Q: One tyrosine stands out at this site: it sits in a strand of the target, and a nanobody reaches it from CDR1, the framework and CDR3 at once. The target is the Inhibitor I9 domain-containing protein from Hanseniaspora, and the nanobody is the starting design. What does the interface look like before any swap?
Target sequence: MSFAANDFKTILLTFKDSSAAETFKKQASKLNGEIVHEYSLIKGLAVKVPKSLNLDSLKDNKDHGIVHVEEDQEVKTST
Starting nanobody sequence: QVQLVESGGGLVQAGGSLRLSCAASGSISSFLLMGWYRQAPGKQRELVAAILSSGRIAYADSVKGRFTLSRDNAKNTVYLQMNSLKPEDTAVYYCNVLGNDFYWGQGTQVTVSS

Computed backbone of the complex, before any changes:
Amino acid sequence: MSFAANDFKTILLTFKDSSAAETFKKQASKLNGEIVHEYSLIKGLAVKVPKSLNLDSLKDNKDHGIVHVEEDQEVKTST
Amino acid sequence: QVQLVESGGGLVQAGGSLRLSCAASGSISSFLLMGWYRQAPGKQRELVAAILSSGRIAYADSVKGRFTLSRDNAKNTVYLQMNSLKPEDTAVYYCNVLGNDFYWGQGTQVTVSS
């Protein structure tokens, strides 16, 4: 099955501990999210989520144990 | 297609230093994470150091204080300065970039002789 990629974006979440990251993995489908990769050293998950997802609400919800939400940062290649 | 160009691996005596480079080329214009994994024979690949788009950096405990990760945003390049190398640092080192998708380099061999 193929969906338009422009409806989703990849974010990187970092968690306070591994238990919070594991709990989030189990709940990701409730946010229509797909785990793309796990970075265990930083207690992080790369997650593909709908562009409509409110990232500020996600970050502010301390029950998830999220300590930071990384979003795409433009990298300049020339002047 | 994004390509990762790794360099800087080699053979070095214990206590020595190497500097690894990973340059992202092609059409990449953004990233969430750039970092280094390593895999020693018979072991699982492990994340050694990573820099996030916010500028935050993380290190594995086994390399903290000896390895320094830095980023040159103008060149889409990360560097891993490896000092005080030990035989147990011997591994293939892989660059990893997370952006619109995730990418792996082909790996560069680091061999530390006693």
């Amino acid at each position: 099955m193929s969906f338009a990629a422009n409806d989703f974006k990849t974010i990187l979440l970092t968690f306070k501990d591994s238990s919070a990251a594991e709990t989030f993995k189990k709940q990701a489908s409730k946010l229509n999210g797909e785990i793309v990769h796990e970075y265990s050293l930083i207690k992080g998950l790369a997650v593909k989520v709908p562009k409509s997802l409110n990232l500020d609400s996600l970050k502010d919800n301390k029950d998830h144990g999220i300590v930071h939400v990384e979003e795409d940062q433009e990298v300049k290649t020339s002047t | 297609q994004v390509q990762l160009v790794e360099s800087g691996g080699g053979l070095v005596q214990a206590g020595g230093s190497l500097r690894l480079s990973c340059a992202a080329s092609g059409s990449i214009s953004s990233f969430l994470l750039m970092g280094w994994y390593r895999q020693a024979p018979g072991k699982q690949r492990e994340l050694v150091a990573a820099i996030l788009s916010s500028g935050r950096i993380a290190y594995a405990d086994s390399v903290k204080g000896r390895f320094t990760l830095s980023r040159d945003n103008a060149k889409n390049t990360v560097y891993l300065q490896m000092n005080s190398l030990k035989p147990e640092d011997t591994a293939v080192y892989y660059c990893n970039v997370l952006g619109n998708d995730f990418y792996w380099g082909q790996g560069t061999q680091v061999t530390v002789s006693s």

A: Both chains are numbered sequentially, so the nanobody numbers follow no antibody scheme. The tyrosine is the target's Y39. The binder's L33 (CDR1) and L98 (CDR3) pack against it, its framework Y37 does too, and its N96 (CDR3) hydrogen-bonds to it. Around Y39 the target offers a greasy patch, with L12, A46, L41 and I42, and an acidic edge, with E70, E71 and D72. The binder's L32 and L52 cover parts of both, while its S53 and S54 (CDR2) hydrogen-bond to E70. All of this comes from modelled structures, and each binding outcome below is likewise a computed prediction, not a measurement. Whether any of these designs really binds is unknown.

Q: Trial 1 is A58F. Position 58 is in CDR2, close to the target's L41 and I42. What happens when alanine becomes phenylalanine?

A: The swap is favored by the calculation, so F58 is carried forward in the running best. A58 makes only slight contact with the target's L41 and I42, whereas F58 packs firmly against I42. The binder's L52 gives up its own packing on I42 in the same model. A likely reason for the gain is size: the large aromatic ring covers greasy surface that alanine is too small to cover.

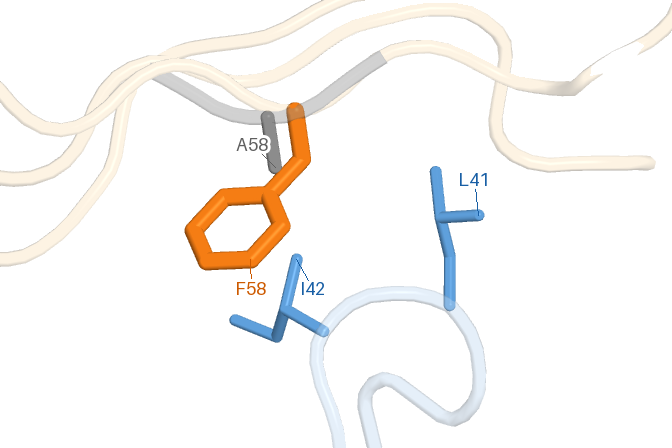
Close-up of A58F, with the old side chain gray, the new one orange and the target's L41 and I42 blue. Here and below, any dashes link polar atoms that lie close in one sampled model; the text follows the consensus of the predictions, so the two can differ.

Q: Trial 2 is G99S, in CDR3. The glycine lies near the target's T10. Does a small polar side chain matter there?

A: It is neither favored nor disfavored by the calculation, and the running best keeps G99. Glycine touches the target's T10 only lightly, and so does serine. The added hydroxyl finds no new partner in the model, which probably explains why so little changes.

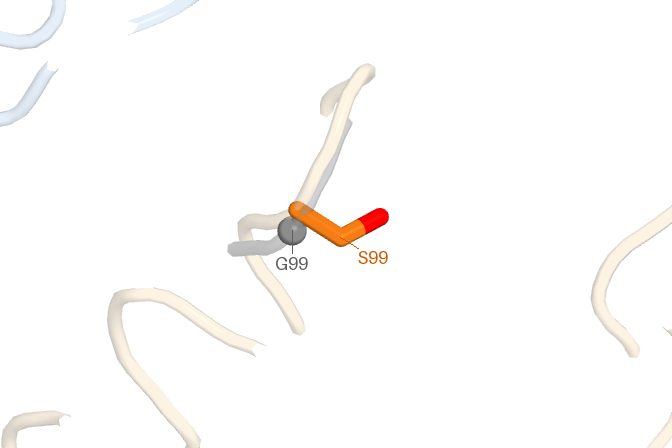
Close-up of G99S, where no target residue is close enough to be drawn.

Q: Trial 3 returns to position 58 with F58I. Isoleucine is greasy too, but it has no ring. How does it compare with the running best?

A: This one is disfavored by the calculation, and F58 stays. I58 still packs on the target's I42, so the direct contact survives. The differences appear elsewhere: the binder's L32, L33 and L98 all lose their packing on the target's L12. The smaller, non-aromatic side chain may support the surrounding interface less well, though the contacts at position 58 alone would not show it.

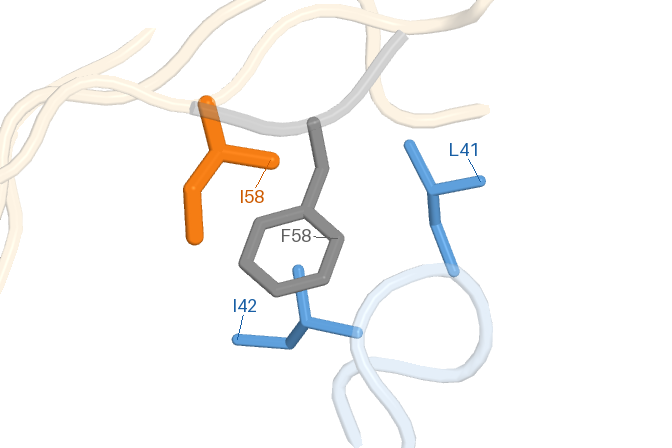
Close-up of F58I beside the target's L41 and I42.

Q: Trial 4 is F58M, at the same CDR2 position. Methionine is long, flexible and greasy. Is that a fair substitute for the ring?

A: The calculation strongly disfavors it, so F58 remains. In the running best F58 packs on the target's I42; with M58 the model gives no placement reliable enough to read contacts from. Methionine is hydrophobic as well, so greasiness alone does not seem to be enough here, and the missing aromatic ring is a plausible reason.

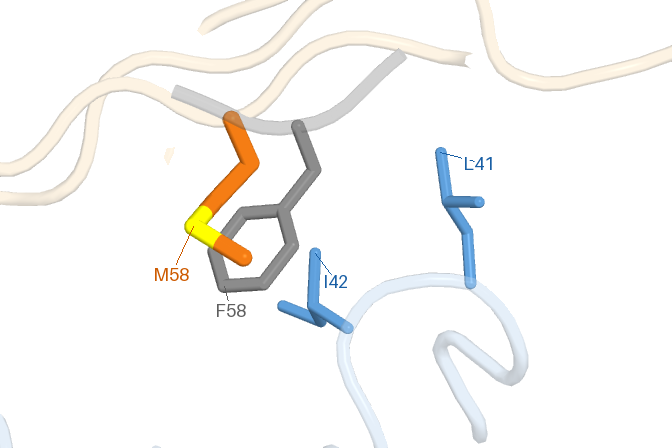
Close-up of F58M beside the target's L41 and I42.

Q: Trial 5 combines two swaps, Y59F in CDR2 and L98W in CDR3. Y59 lightly touches the target's L41, while L98 packs on the target's L12, Y39 and A46. What does the pair do?

A: Together they are strongly disfavored by the calculation, and neither is kept. The model offers no dependable position for F59 or W98, so there are no new contacts to compare. L98 has far more contact to lose than Y59, and tryptophan is much bulkier than leucine, which may be too much for that spot. Since the swaps come as a pair, the blame cannot be assigned to either.

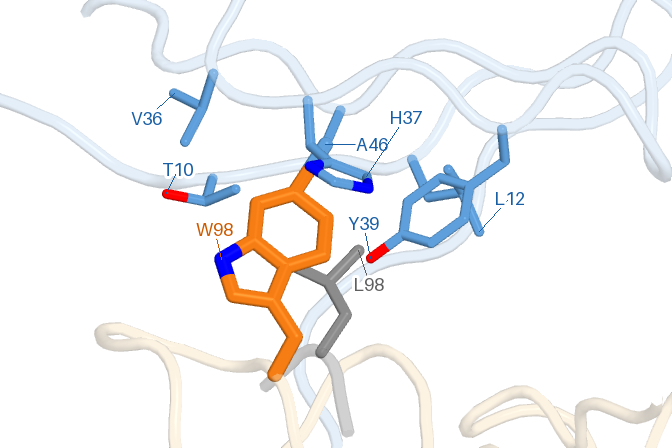
Close-up of L98W, with the target's T10, L12, V36, H37, Y39 and A46.

Q: Trial 6 is L33R. L33 is the CDR1 leucine that packs on the target's L12 and Y39. What does a long, positively charged side chain do in its place?

A: L33R is strongly disfavored by the calculation, and L33 stays. The leucine's packing on L12 and Y39 has no trustworthy replacement in the model of R33. The probable reason is charge: arginine is costly to place where a greasy side chain has been resting on greasy and aromatic neighbors.

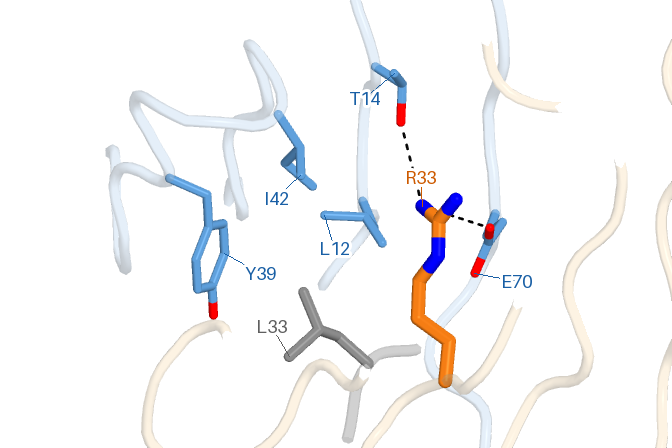
Close-up of L33R, with the target's L12, T14, Y39, I42 and E70.

Q: Trial 7 is L98I, a single swap in CDR3. Leucine and isoleucine have the same atoms, arranged differently. Does the arrangement matter against the target's L12, Y39 and A46?

A: According to the calculation it matters a great deal: L98I is strongly disfavored, and L98 is retained. L98 packs on all three of those target residues, while I98 comes without a pose that can be relied on. Size and greasiness are nearly unchanged, so the different branching is the likeliest cause, but the contacts cannot confirm it.

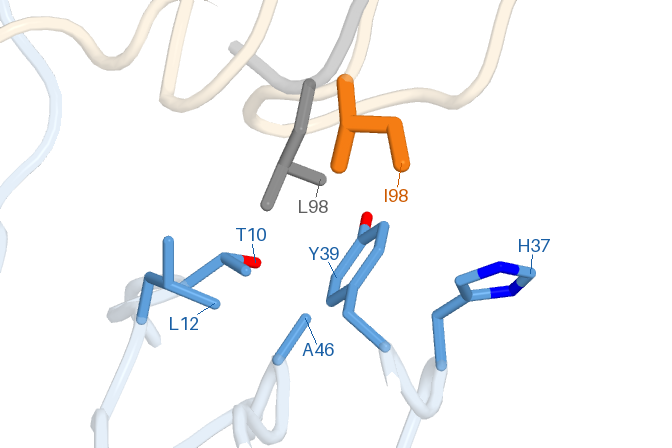
Close-up of L98I, with the target's T10, L12, H37, Y39 and A46.

Q: Trial 8 pairs L98I with S54R. S54 is a CDR2 serine that hydrogen-bonds to the target's E70 through both its backbone and its side chain. Could an arginine facing that acid change the picture?

A: The pair is strongly disfavored by the calculation, and both original residues stay. Neither R54 nor I98 settles into a believable pose. L98I does as badly alone, so it could account for this result by itself. Opposite charges make R54 and E70 look like natural partners, but any benefit from S54R is not visible here, and any harm cannot be separated out.

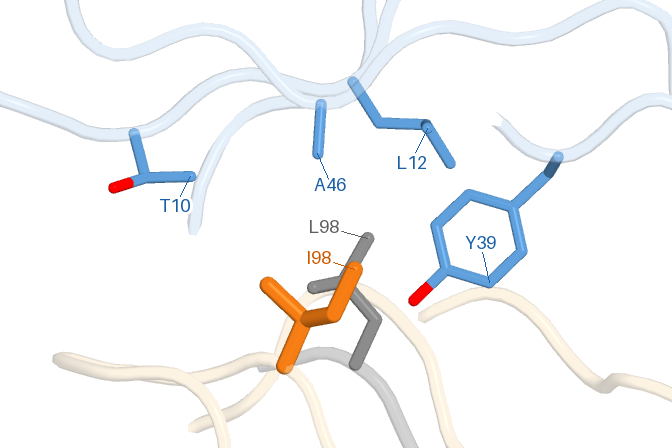
Close-up of L98I from the paired swap, with the target's T10, L12, Y39 and A46.

Q: Trial 9 is R56V, also in CDR2. The arginine only grazes the target's T14. Is it dispensable?

A: The calculation disfavors the swap, so R56 is kept. V56 has no lasting contact with the target at all, which means even the light touch on T14 disappears. Valine is shorter and uncharged, and losing the arginine's reach and polarity near this part of the target is a reasonable explanation.

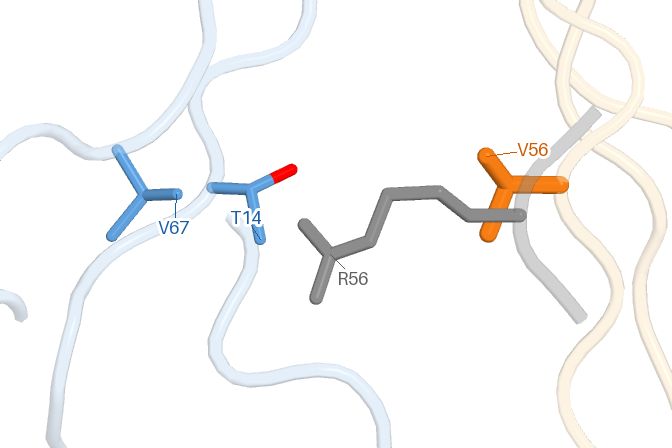
Close-up of R56V beside the target's T14 and V67.

Q: Trial 10 is another pair, F58L in CDR2 and L98D in CDR3. One exchanges a ring for a smaller greasy side chain, the other a greasy side chain for an acid. Where does that leave the design?

A: It is strongly disfavored by the calculation, and the running best keeps F58 and L98. F58 had packed on the target's I42, and L98 on its L12, Y39 and A46; the model gives neither new side chain a credible placement. A negative charge is a poor match for the greasy surface L98 covers, so L98D is an obvious suspect, yet the pair does not isolate it.

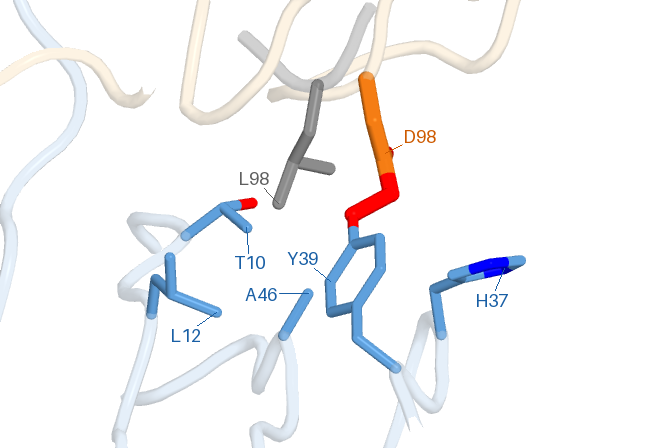
Close-up of L98D, with the target's T10, L12, H37, Y39 and A46.

Q: Trial 11 is S54N. Asparagine is polar like serine, but larger. Can it take over beside the target's E70?

A: This swap is strongly disfavored by the calculation, and S54 remains. The serine's backbone and side-chain hydrogen bonds to E70 are the contacts at stake, and no pose of N54 is firm enough to show whether either survives. Because polarity is kept, the extra bulk is the more likely problem.

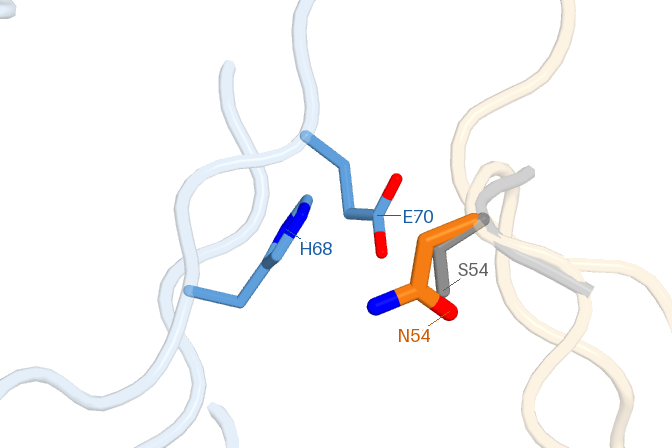
Close-up of S54N, laid onto the earlier design's pose, with the target's H68 and E70.

Q: Trial 12 is L98N. This time the CDR3 leucine gives way to a polar, uncharged side chain. What happens around the target's Y39?

A: L98N is disfavored by the calculation, though less severely than L98I, and L98 stays. The leucine's packing on the target's L12, Y39 and A46 goes, and the backbone at N98 hydrogen-bonds to H37 and Y39 instead. Nearby, the binder's L33 loses L12, and its Y37 loses both its hydrogen bond to H37 and its packing on Y39. Trading greasy contact for polarity probably costs more than the new bonds return. Why isoleucine fares worse still is not explained by the contacts.

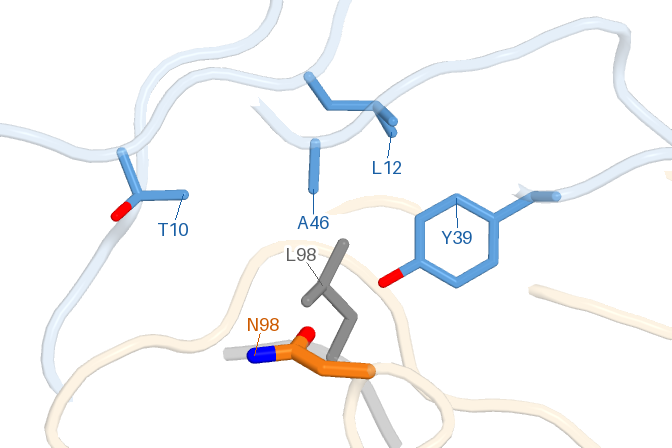
Close-up of L98N, with the target's T10, L12, Y39 and A46.

Q: Trial 13 is N96H, at the start of CDR3. N96 hydrogen-bonds to the target's Y39. What does histidine do there?

A: N96H is favored by the calculation, and H96 joins F58 in the running best. Histidine keeps the hydrogen bond to Y39 and also packs against it. Elsewhere the binder's S30 regains packing on D72, L52 packs on I42 again, and R56 gains a hydrogen bond to T14, while F102 loses its packing on Y39. Histidine's aromatic ring, which can both bond and stack on a tyrosine, is the likely advantage.

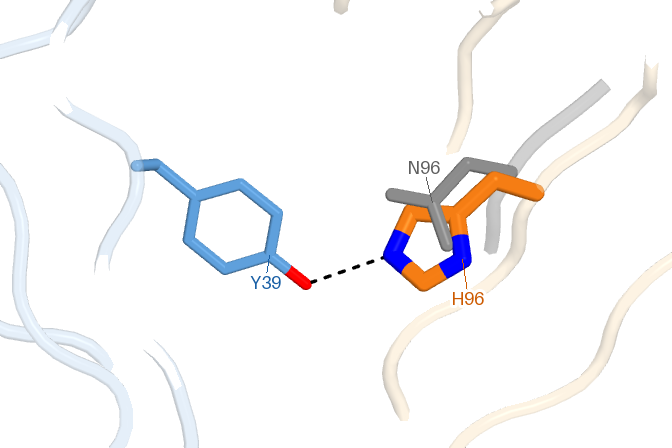
Close-up of N96H beside the target's Y39.

Q: Trial 14 is L33F, in CDR1. It puts a larger, aromatic side chain against the target's L12 and Y39. Is bigger better here?

A: The calculation disfavors it, and L33 is kept. F33 holds on to L12 and Y39 and even adds packing on I42. However, the binder's neighboring Y37 loses its hydrogen bond to the target's H37. The extra bulk may disturb that neighbor, so one more greasy contact does not guarantee a better prediction.

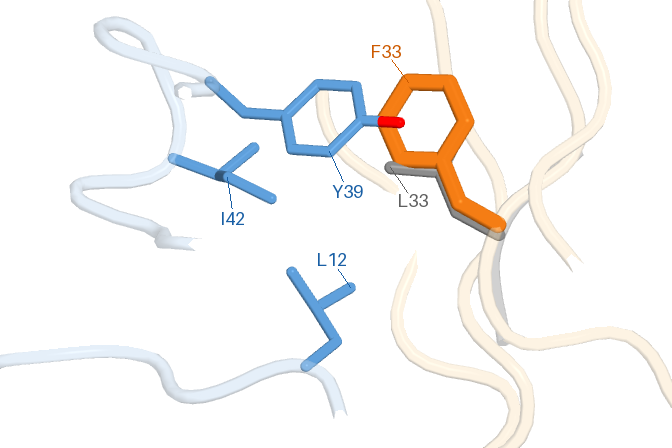
Close-up of L33F, with the target's L12, Y39 and I42.

Q: Trial 15 repeats F58I, now in a running best that also carries H96. Does the new background alter the answer?

A: No, the swap is again disfavored by the calculation, and F58 stays. Both side chains pack on the target's L41 and I42, so position 58 itself looks unchanged. The losses are nearby: S30 leaves D72, L52 leaves I42, and R56 drops its hydrogen bond to T14. As before, the ring seems to support its surroundings in a way isoleucine does not.

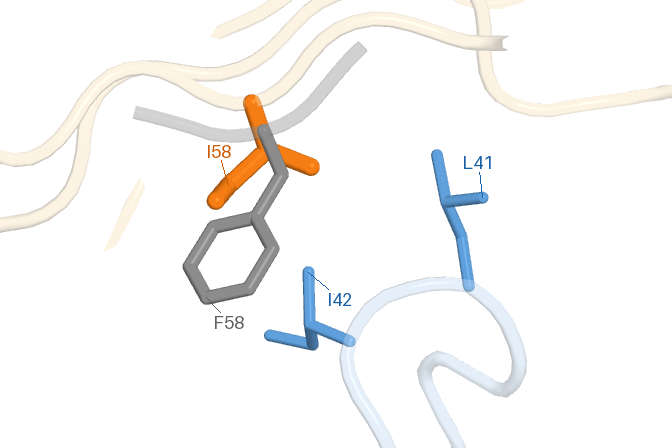
Close-up of F58I in the design carrying H96, beside the target's L41 and I42.

Q: Trial 16 is D101E, in CDR3. D101 forms a salt bridge with the target's K48. Does one more carbon in the acid make a difference?

A: It is neither favored nor disfavored by the calculation, so D101 simply stays. E101 makes the same salt bridge with K48. The negative charge is preserved, which is probably what counts.

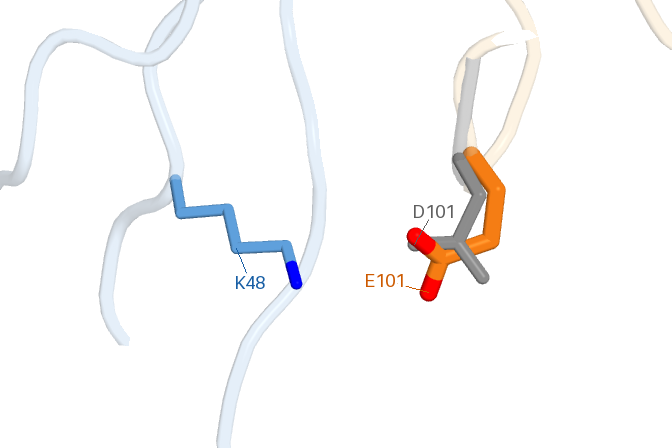
Close-up of D101E beside the target's K48.

Q: Trial 17 makes two swaps, L52T in CDR2 and F102V in CDR3. L52 packs on the target's I42 and E70, and F102 on its H37. Both replacements are smaller. What follows?

A: The pair is favored by the calculation, and T52 and V102 both enter the running best. T52 packs on L12 and hydrogen-bonds to E70, while V102 packs on V36 as well as H37. The binder's S54 gains packing on E70, R56 on T14 and H96 on H37. In exchange, S30 loses its packing on D72, S53 its hydrogen bond to E70, and S54 its backbone hydrogen bond to E70. A polar threonine suits an acidic neighbor better than leucine does, but which swap brings the gain remains open.

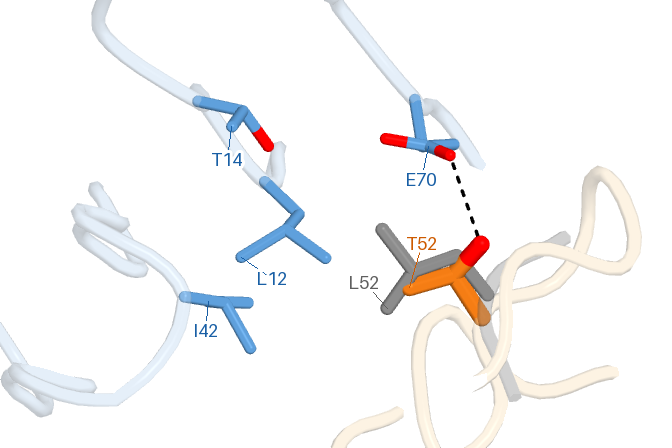
Close-up of L52T, with the target's L12, T14, I42 and E70.

Q: Which design is best overall, then, and how does it compare with the start?

A: It is the running best after trial 17, carrying A58F, N96H, L52T and F102V. The calculation strongly favors it over the starting design, and its modelled interface is a confident one.
Final nanobody sequence: QVQLVESGGGLVQAGGSLRLSCAASGSISSFLLMGWYRQAPGKQRELVAAITSSGRIFYADSVKGRFTLSRDNAKNTVYLQMNSLKPEDTAVYYCHVLGNDVYWGQGTQVTVSS

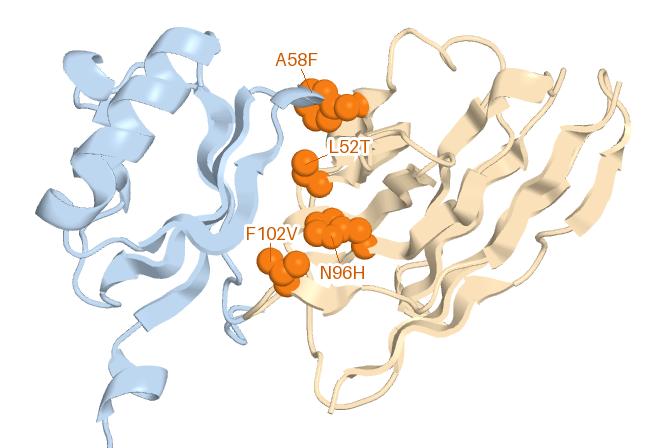
The whole final complex, with the target pale blue, the binder pale orange, and the side chains that differ from the start shown as orange spheres.

Q: What does this target want from a binder?

A: The predictions favor a greasy core with polar and charged contacts around it. At position 98, leucine covers the target's L12, Y39 and A46, and nothing tested there matches it: isoleucine and asparagine lose alone, and tryptophan and aspartate lose in pairs. Position 33 also favors leucine, since arginine loses heavily and phenylalanine by less. Position 58 wants an aromatic ring over I42; alanine, isoleucine and methionine all rank lower.

Beside Y39, position 96 favors histidine, which can hydrogen-bond and pack at once. Along the acidic edge, S54 is best left small, as asparagine is strongly disfavored and arginine was seen only alongside L98I. R56 is worth keeping: in the final model it bonds to T14 and forms a salt bridge with E70. Position 101 needs an acid for K48, and either length serves. Threonine at 52 and valine at 102 are favored as a pair, so their separate merits are unsettled. What to avoid is charge in the greasy core, and the assumption that a similar or larger greasy side chain will do just as well.